User: What is the target, and where does the binder sit?

Model: It is a Mov34/MPN/PAD-1 family protein from Vibrionaceae, possibly a single domain. A 65-residue minibinder lies along an exposed strand near its N-terminus. The structures and the effects of sequence changes described here are all inferred from a prediction model, not measured.

User: The target sequence is: MTKLLDSIPPLLIFDEVVLKWKENQQLKKDDKEACGVLIGGYDTNKSLYIISDITTPFSEDIRSRTSFRMLDKGHQKAVDSAFENSGGKKIYLGTWHTHPEAHPEPSSVDIDDWKKCMKRNEGRKLFFVIVGKESFRIFVYSEVESGFNLLMTRSIK

The starting binder is: MKLKMYGNFAIIKPKDDKQFEAVFKEVQKRAKKHGSKGFVLFQLLKDGSLFIDLSPELAEYFKKQ

The predicted pose of the binder on its target:
Amino acid sequence: MTKLLDSIPPLLIFDEVVLKWKENQQLKKDDKEACGVLIGGYDTNKSLYIISDITTPFSEDIRSRTSFRMLDKGHQKAVDSAFENSGGKKIYLGTWHTHPEAHPEPSSVDIDDWKKCMKRNEGRKLFFVIVGKESFRIFVYSEVESGFNLLMTRSIK
Amino acid sequence: MKLKMYGNFAIIKPKDDKQFEAVFKEVQKRAKKHGSKGFVLFQLLKDGSLFIDLSPELAEYFKKQ
């Protein structure tokens, strides 16, 4: 049994990322679900992952209070630009979306979507973030548990 | 370096890039000494402060240091 699968490197998140999450929270009854992708990479000198940017909803995305479909090409364009402008160091690192509850849990739909993201990105460590009204919560897949584990709940208030 | 814990987090404002790097190294060194089972989240704040959030078991270990 290998212990390497239980050891997740630290994560550094830029304040701008958290500010964008705050700007998109479902704090009011009629707020639509927001979603986007996480952009960053592994910094070998610091031995940690960095989330340095995210995308936010674009006009072609389909959104309701309880659902989203990331249909706008802006999300992929942002990832492609970050990759090119960084010399290949910035990549897609997963997704984020909002929930209207304080401390959100992933739905079965969320879990299925995350599995699809992983299949499209084999060999890459992905992070999945749900932003609630009082916290954001970070999840990663665990091979040992055959499921997504909560890594951290952090107050966003 | 000494990190004052507030529950499961610490916050420090590094004076320069050297101190910034030292904080990353020290926190990771302590986490590894504990056995690397916990998770560390850093958030770089706009004012240059570093917010250091620790999973519960790791935070308890840091409090006893």

How do they meet?

Model: The binder's second strand pairs with the target's through backbone hydrogen bonds to target Leu11, Ile13 and Asp15. Its first helix lies near target Lys46, and its third strand near target Met152 and Arg154.

User: Each variant is built on the running best and compared with it. What does Phe42Arg do to the binder?

Model: It is predicted to weaken binding greatly. Phe42, in the second strand, rests against target Pro10, Leu12 and Leu48, whereas the arginine variant cannot be placed reliably. A charge is probably unwelcome on that nonpolar patch.

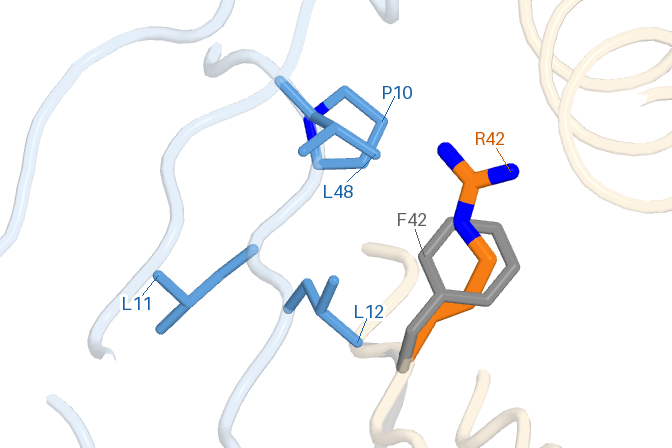
Phe42Arg, overlaid on the earlier pose near target Pro10, Leu11, Leu12 and Leu48, with the old side chain gray, the new orange and target residues blue. The close-ups each come from a single predicted structure, whose polar contacts are dashed; the discussion ignores those that don't recur across predictions.

User: What about Val40Leu with Leu44Tyr?

Model: Predicted binding is reduced. Both positions supply backbone bonds to the target strand, and Val40 also touches target Pro10. The model finds no dependable arrangement afterward, and this pair alone cannot show which substitution is responsible.

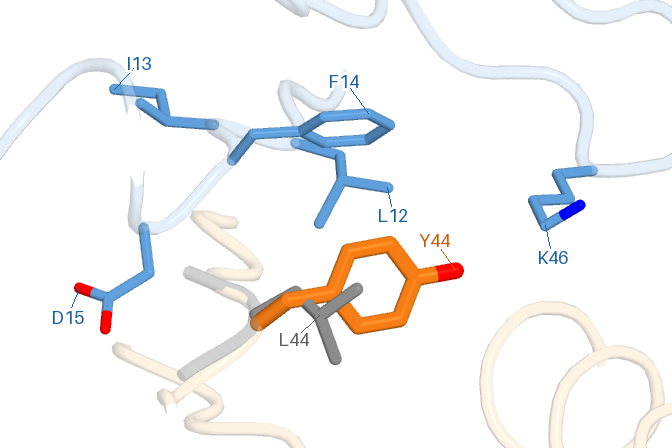
Leu44Tyr beside target Leu12, Ile13, Phe14, Asp15 and Lys46.

User: And Leu50Phe with Leu54Tyr?

Model: This variant is less likely to bind, by the model. In the third strand, Phe50 makes fuller contact with target Leu12, while position 54 still only grazes target Met152. Binder Val40 loses target Pro10 and binder Phe42 loses target Leu48, so the added bulk may disturb existing packing.

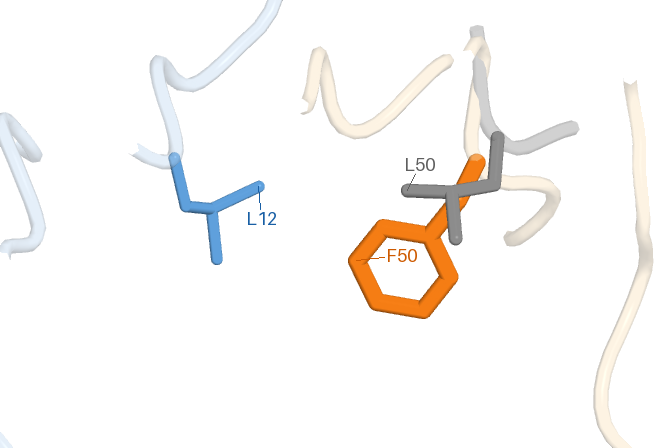
Leu50Phe beside target Leu12.

User: How does Leu41Gln fare?

Model: Predicted binding falls sharply. Leu41 reaches from the second strand into a largely hydrophobic pocket of target Leu11, Ile13, Phe136, Ile138, Met152 and Arg154. With glutamine the pose becomes uncertain, plausibly because burying an amide there costs hydrogen bonds to water.

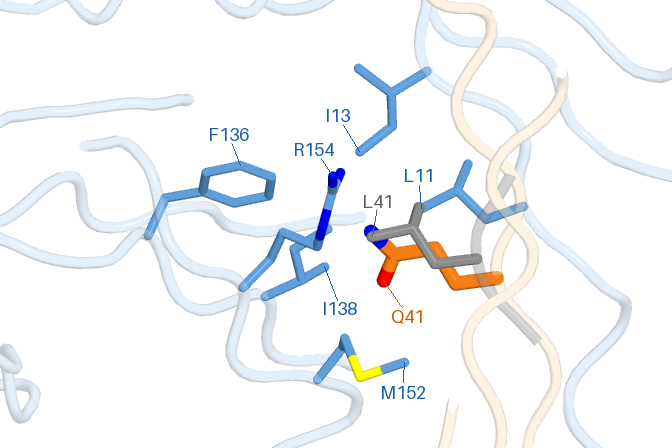
Leu41Gln among target Leu11, Ile13, Phe136, Ile138, Met152 and Arg154.

User: What does Leu44Tyr do alone?

Model: It is predicted to weaken binding. The backbone bonds to target Ile13 and Asp15 survive, so the contacts leave the decline unexplained. Since the pose holds here, Val40Leu probably contributed to its loss in the earlier pair.

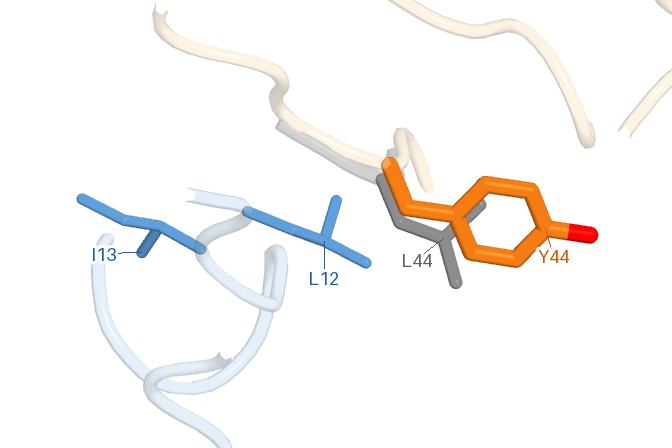
Leu44Tyr near target Leu12 and Ile13.

User: What happens with Phe42Ile?

Model: Predicted binding is improved, making this the running best. Ile42 gives up target Pro10 and Leu48 but keeps Leu12 and the strand pairing. Binder Gln28 and Leu41 gain hydrogen bonds to target Ser47 and Arg154, respectively. Isoleucine is nonpolar, unlike arginine, and its branched shape favors strands, which may matter more than the ring's reach.

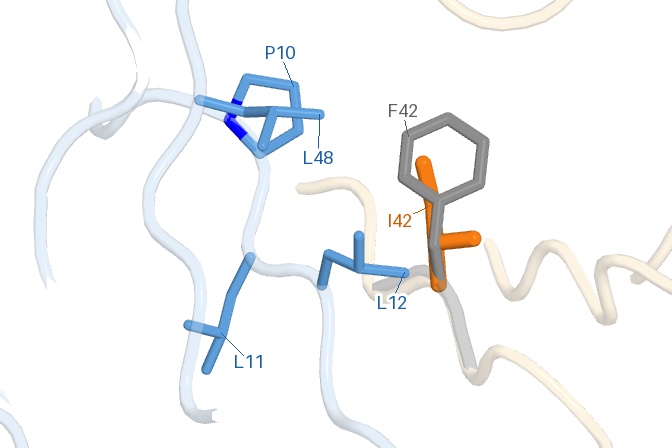
Phe42Ile with target Pro10, Leu11, Leu12 and Leu48.

User: And Phe51Lys?

Model: The model makes this variant more likely to bind, and it is carried forward. Phe51, in the third strand, lay against target Arg154, and lysine puts a like charge nearby, which would normally repel. Binder Asp53 regains a contact with target Met152, while Leu41 loses its new hydrogen bond. These contacts do not readily explain the gain.

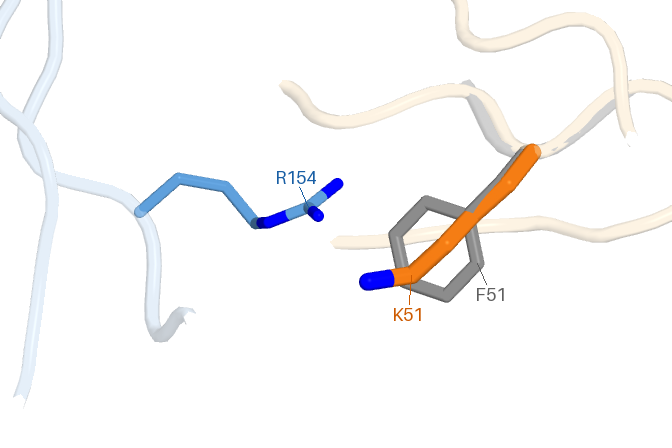
Phe51Lys next to target Arg154.

User: What does Ser36Lys do?

Model: It reduces predicted binding. This loop position skims target Ser7 before and target Asp6 after, gaining no firm partner. Binder Gln43 also loses contact with target Val18, which may contribute.

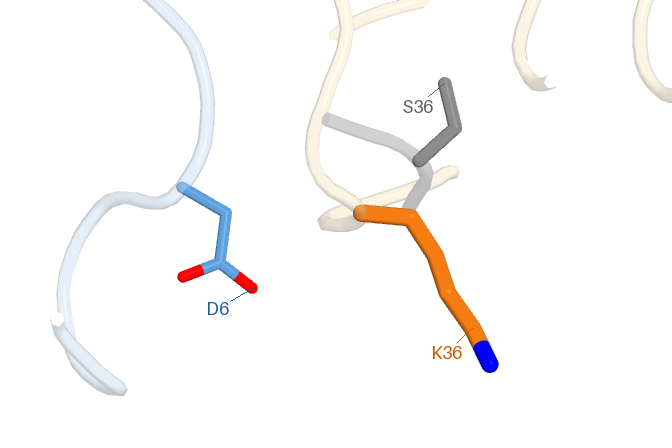
Ser36Lys near target Asp6.

User: And Ser36Lys together with Leu45Phe?

Model: The pair is predicted to strengthen binding, and both substitutions enter the running best. Lys36 only brushes target Leu4, but Phe45, in the second strand, rests against target Asp15, which leucine hardly reached. Because Ser36Lys alone was unfavorable, the ring is the likelier source of the gain.

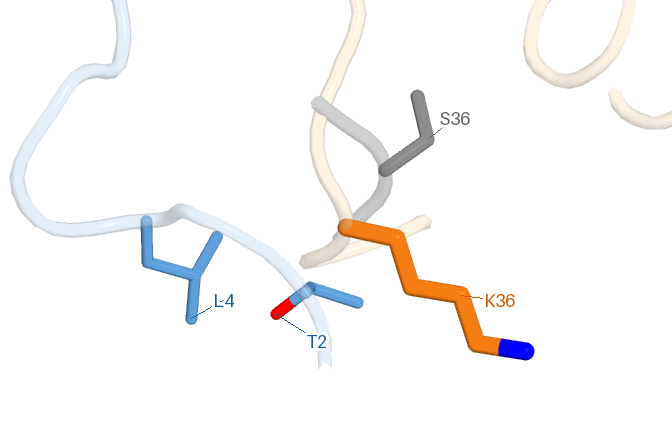
Ser36Lys near target Thr2 and Leu4.

User: What about Glu21Asp with Leu41Phe?

Model: Predicted binding is greatly reduced. In the first helix, the shorter Asp21 loses glutamate's salt bridge to target Lys46. Phe41 meets the same pocket residues as leucine but may crowd them. Either change could be at fault.

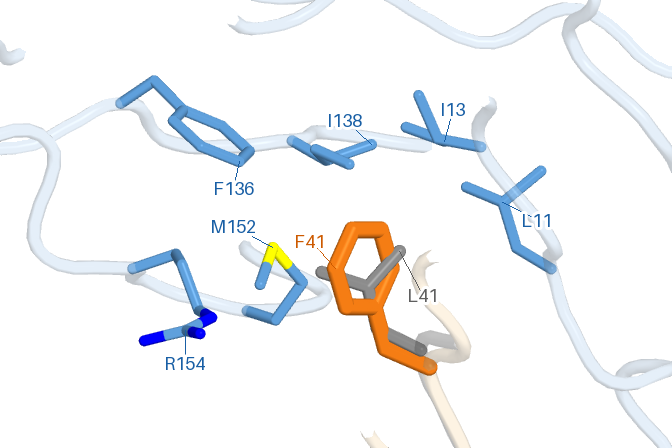
Leu41Phe among target Leu11, Ile13, Phe136, Ile138, Met152 and Arg154.

User: How does Asp53Arg turn out?

Model: The variant is far less likely to bind, by the model. Asp53, in the third strand, forms a salt bridge with target Arg154, and arginine probably turns that attraction into repulsion. Binder Glu21 and Gln28 also lose their polar links to target Lys46.

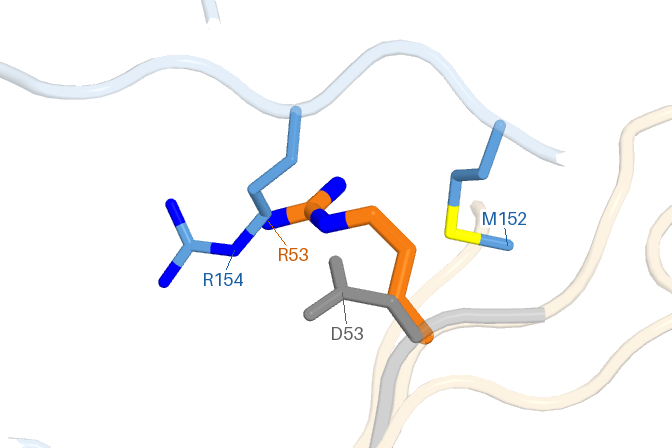
Asp53Arg beside target Met152 and Arg154.

User: What of Lys51Gly?

Model: It is predicted to weaken binding considerably. Despite its charge, Lys51 lies against target Arg154, whereas glycine makes no lasting contact. Glycine's flexibility may also loosen the third strand.

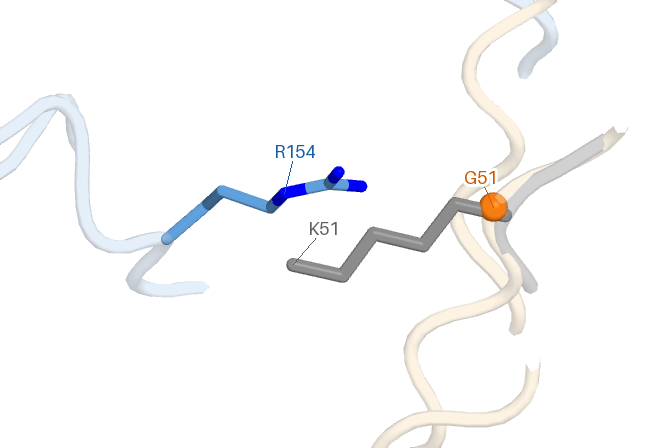
Lys51Gly near target Arg154.

User: And Phe20Leu?

Model: Predicted binding improves, and this becomes the running best. Phe20, in the first helix, only grazes target Lys46, and leucine has no consistent target contact. The benefit may lie in how the helix settles within the binder, but the contacts do not show a cause.

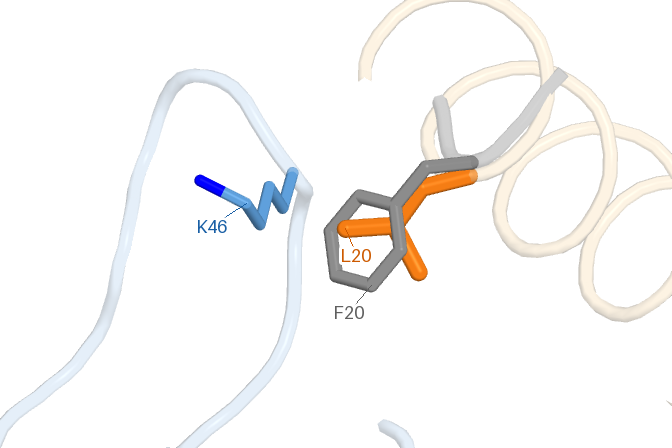
Phe20Leu near target Lys46.

User: What does Phe45Asn do?

Model: It lowers predicted binding steeply. Asn45 still touches target Asp15, but binder Gln43 loses its hydrogen bond to that residue, and binder Lys37 loses its salt bridge to target Glu145. Other contacts appear around target Asp15 and Glu16 without making up the loss. The broad ring may hold this end of the strand in place better.

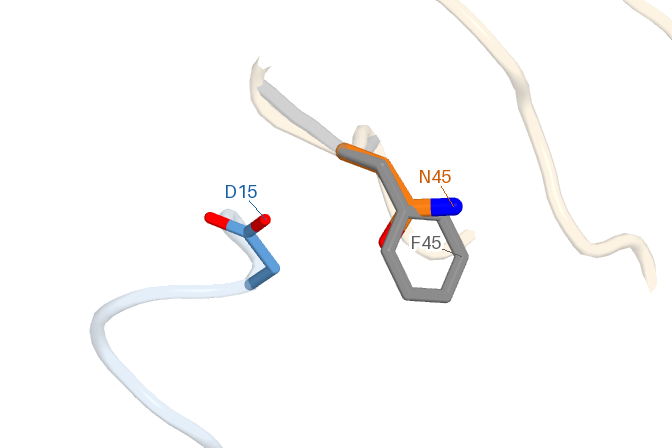
Phe45Asn beside target Asp15.

User: What about Phe39Leu?

Model: This variant is much less likely to bind, by the model. Phe39, in the loop before the second strand, covers target Ile8, Leu11, Leu151 and Met152. Leucine trades Met152 for Ile138, suggesting that a smaller side chain sits differently and fills the patch less well.

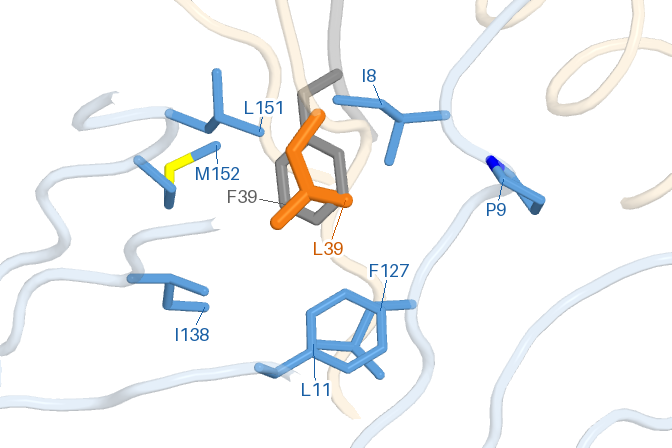
Phe39Leu among target Ile8, Pro9, Leu11, Phe127, Ile138, Leu151 and Met152.

User: And Gln43Glu with Phe45Tyr?

Model: Together they are predicted to weaken binding. Gln43, in the second strand, hydrogen bonds to both target Asp15 and Arg154. Glutamate forms a salt bridge with Arg154 but loses the bond to Asp15, placing two acids together. Tyr45 keeps the ring's contact with Asp15. The charge clash is a plausible cause, though neither substitution is isolated.

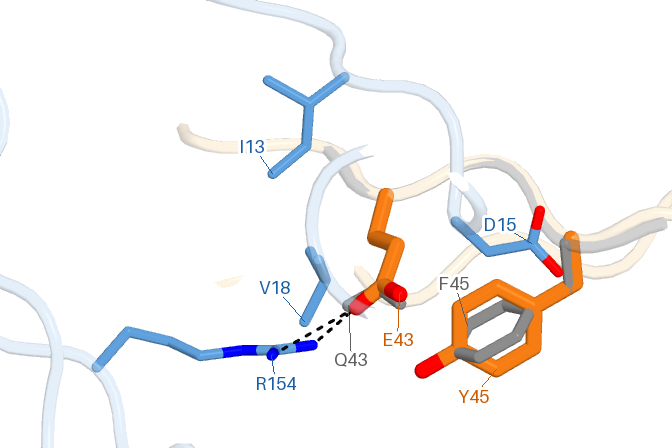
Gln43Glu and Phe45Tyr with target Ile13, Asp15, Val18 and Arg154.

User: How about Lys37Leu with Gln43Asp?

Model: Predicted binding drops heavily, and no trustworthy pose emerges. Leucine in the loop cannot keep Lys37's salt bridge to target Glu145, and Asp43 would bring a short acid toward target Asp15. Their separate effects are unknown.

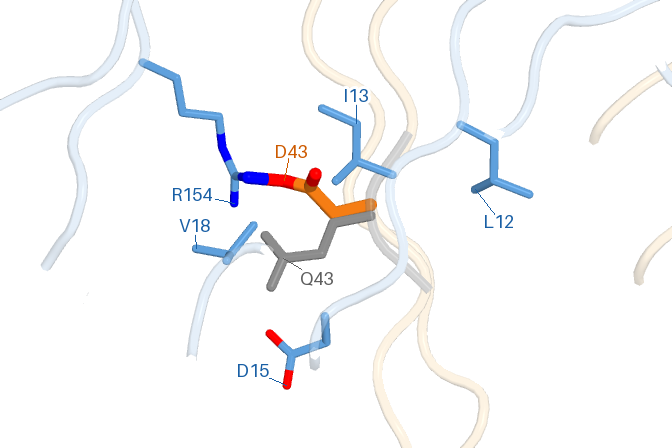
Gln43Asp near target Leu12, Ile13, Asp15, Val18 and Arg154.

User: What happens with Lys51Ile?

Model: Predicted binding is much reduced. Isoleucine scarcely reaches target Arg154, which lysine lay against. Since glycine and phenylalanine also do less well than lysine, the position may favor a long, flexible chain with a tip that can face water.

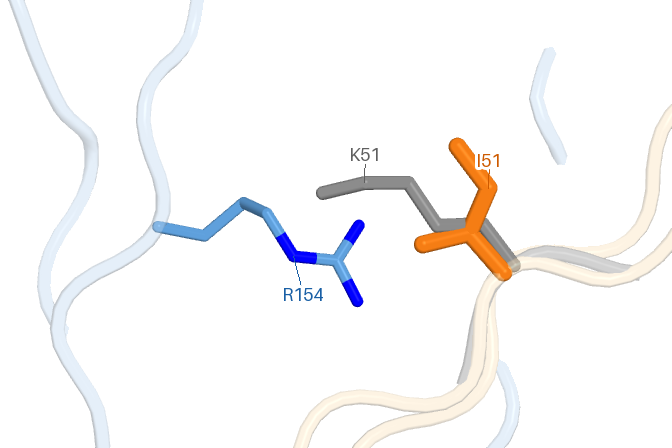
Lys51Ile near target Arg154.

User: And Gln28Glu?

Model: It is predicted to weaken binding. From the first helix, Gln28 touches target Pro10 and Ser47 and hydrogen bonds to the backbone of target Lys46. Glutamate keeps only a hydrogen bond to Ser47, probably because it lacks the amide that can donate to a backbone carbonyl.

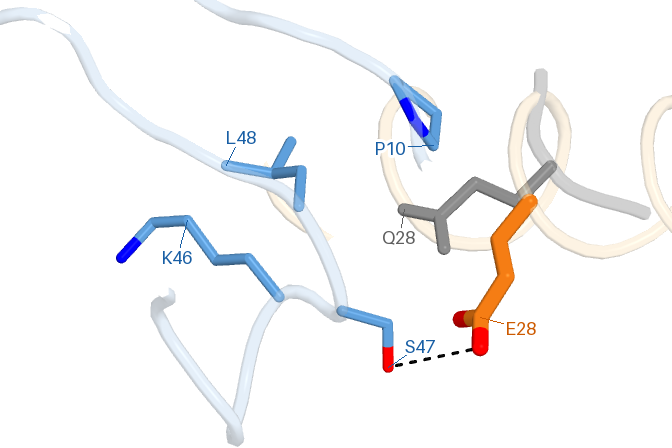
Gln28Glu with target Pro10, Lys46, Ser47 and Leu48.

User: Which design is best overall?

Model: The one carrying Phe20Leu, Ser36Lys, Phe42Ile, Leu45Phe and Phe51Lys. Its predicted binding is far better than that of the start, and its interface is confidently modelled.

Its sequence is: MKLKMYGNFAIIKPKDDKQLEAVFKEVQKRAKKHGKKGFVLIQLFKDGSLKIDLSPELAEYFKKQ

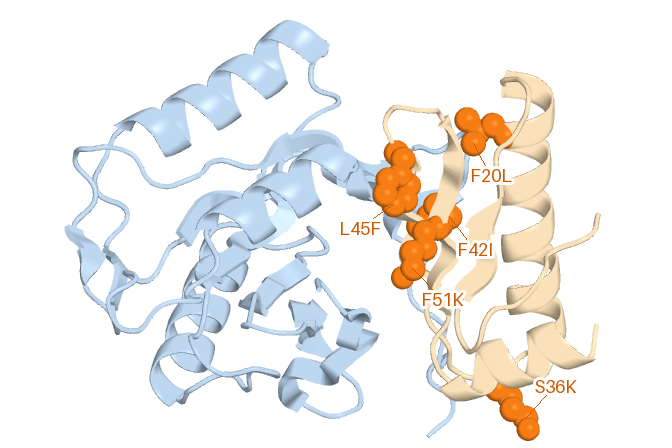
The final complex, with the target pale blue, the binder pale orange and side chains that differ from the start as orange spheres.

User: What does this target want from a binder?

Model: The predictions favor a strand at binder positions 40 to 44 that pairs with target Leu11, Ile13 and Asp15. Its nonpolar anchors are Phe39 against target Ile8, Leu151 and Met152, Leu41 in the hydrophobic pocket, and Ile42 against target Leu12. Phe45 adds a ring over target Asp15.

Around that core, they favor neutral amides at binder Gln28 and Gln43, an acid at 53 facing target Arg154, and a long lysine at 51. The salt bridges from binder Glu21 to target Lys46 and binder Lys37 to target Glu145 look worth keeping, though neither position is changed alone. Leucine is preferred to phenylalanine at 20, away from steady contact.

They disfavor glutamine at 41, arginine at 42 or 53, smaller side chains at 39, 45 or 51, tyrosine at 44, and an acid at 28 or probably 43.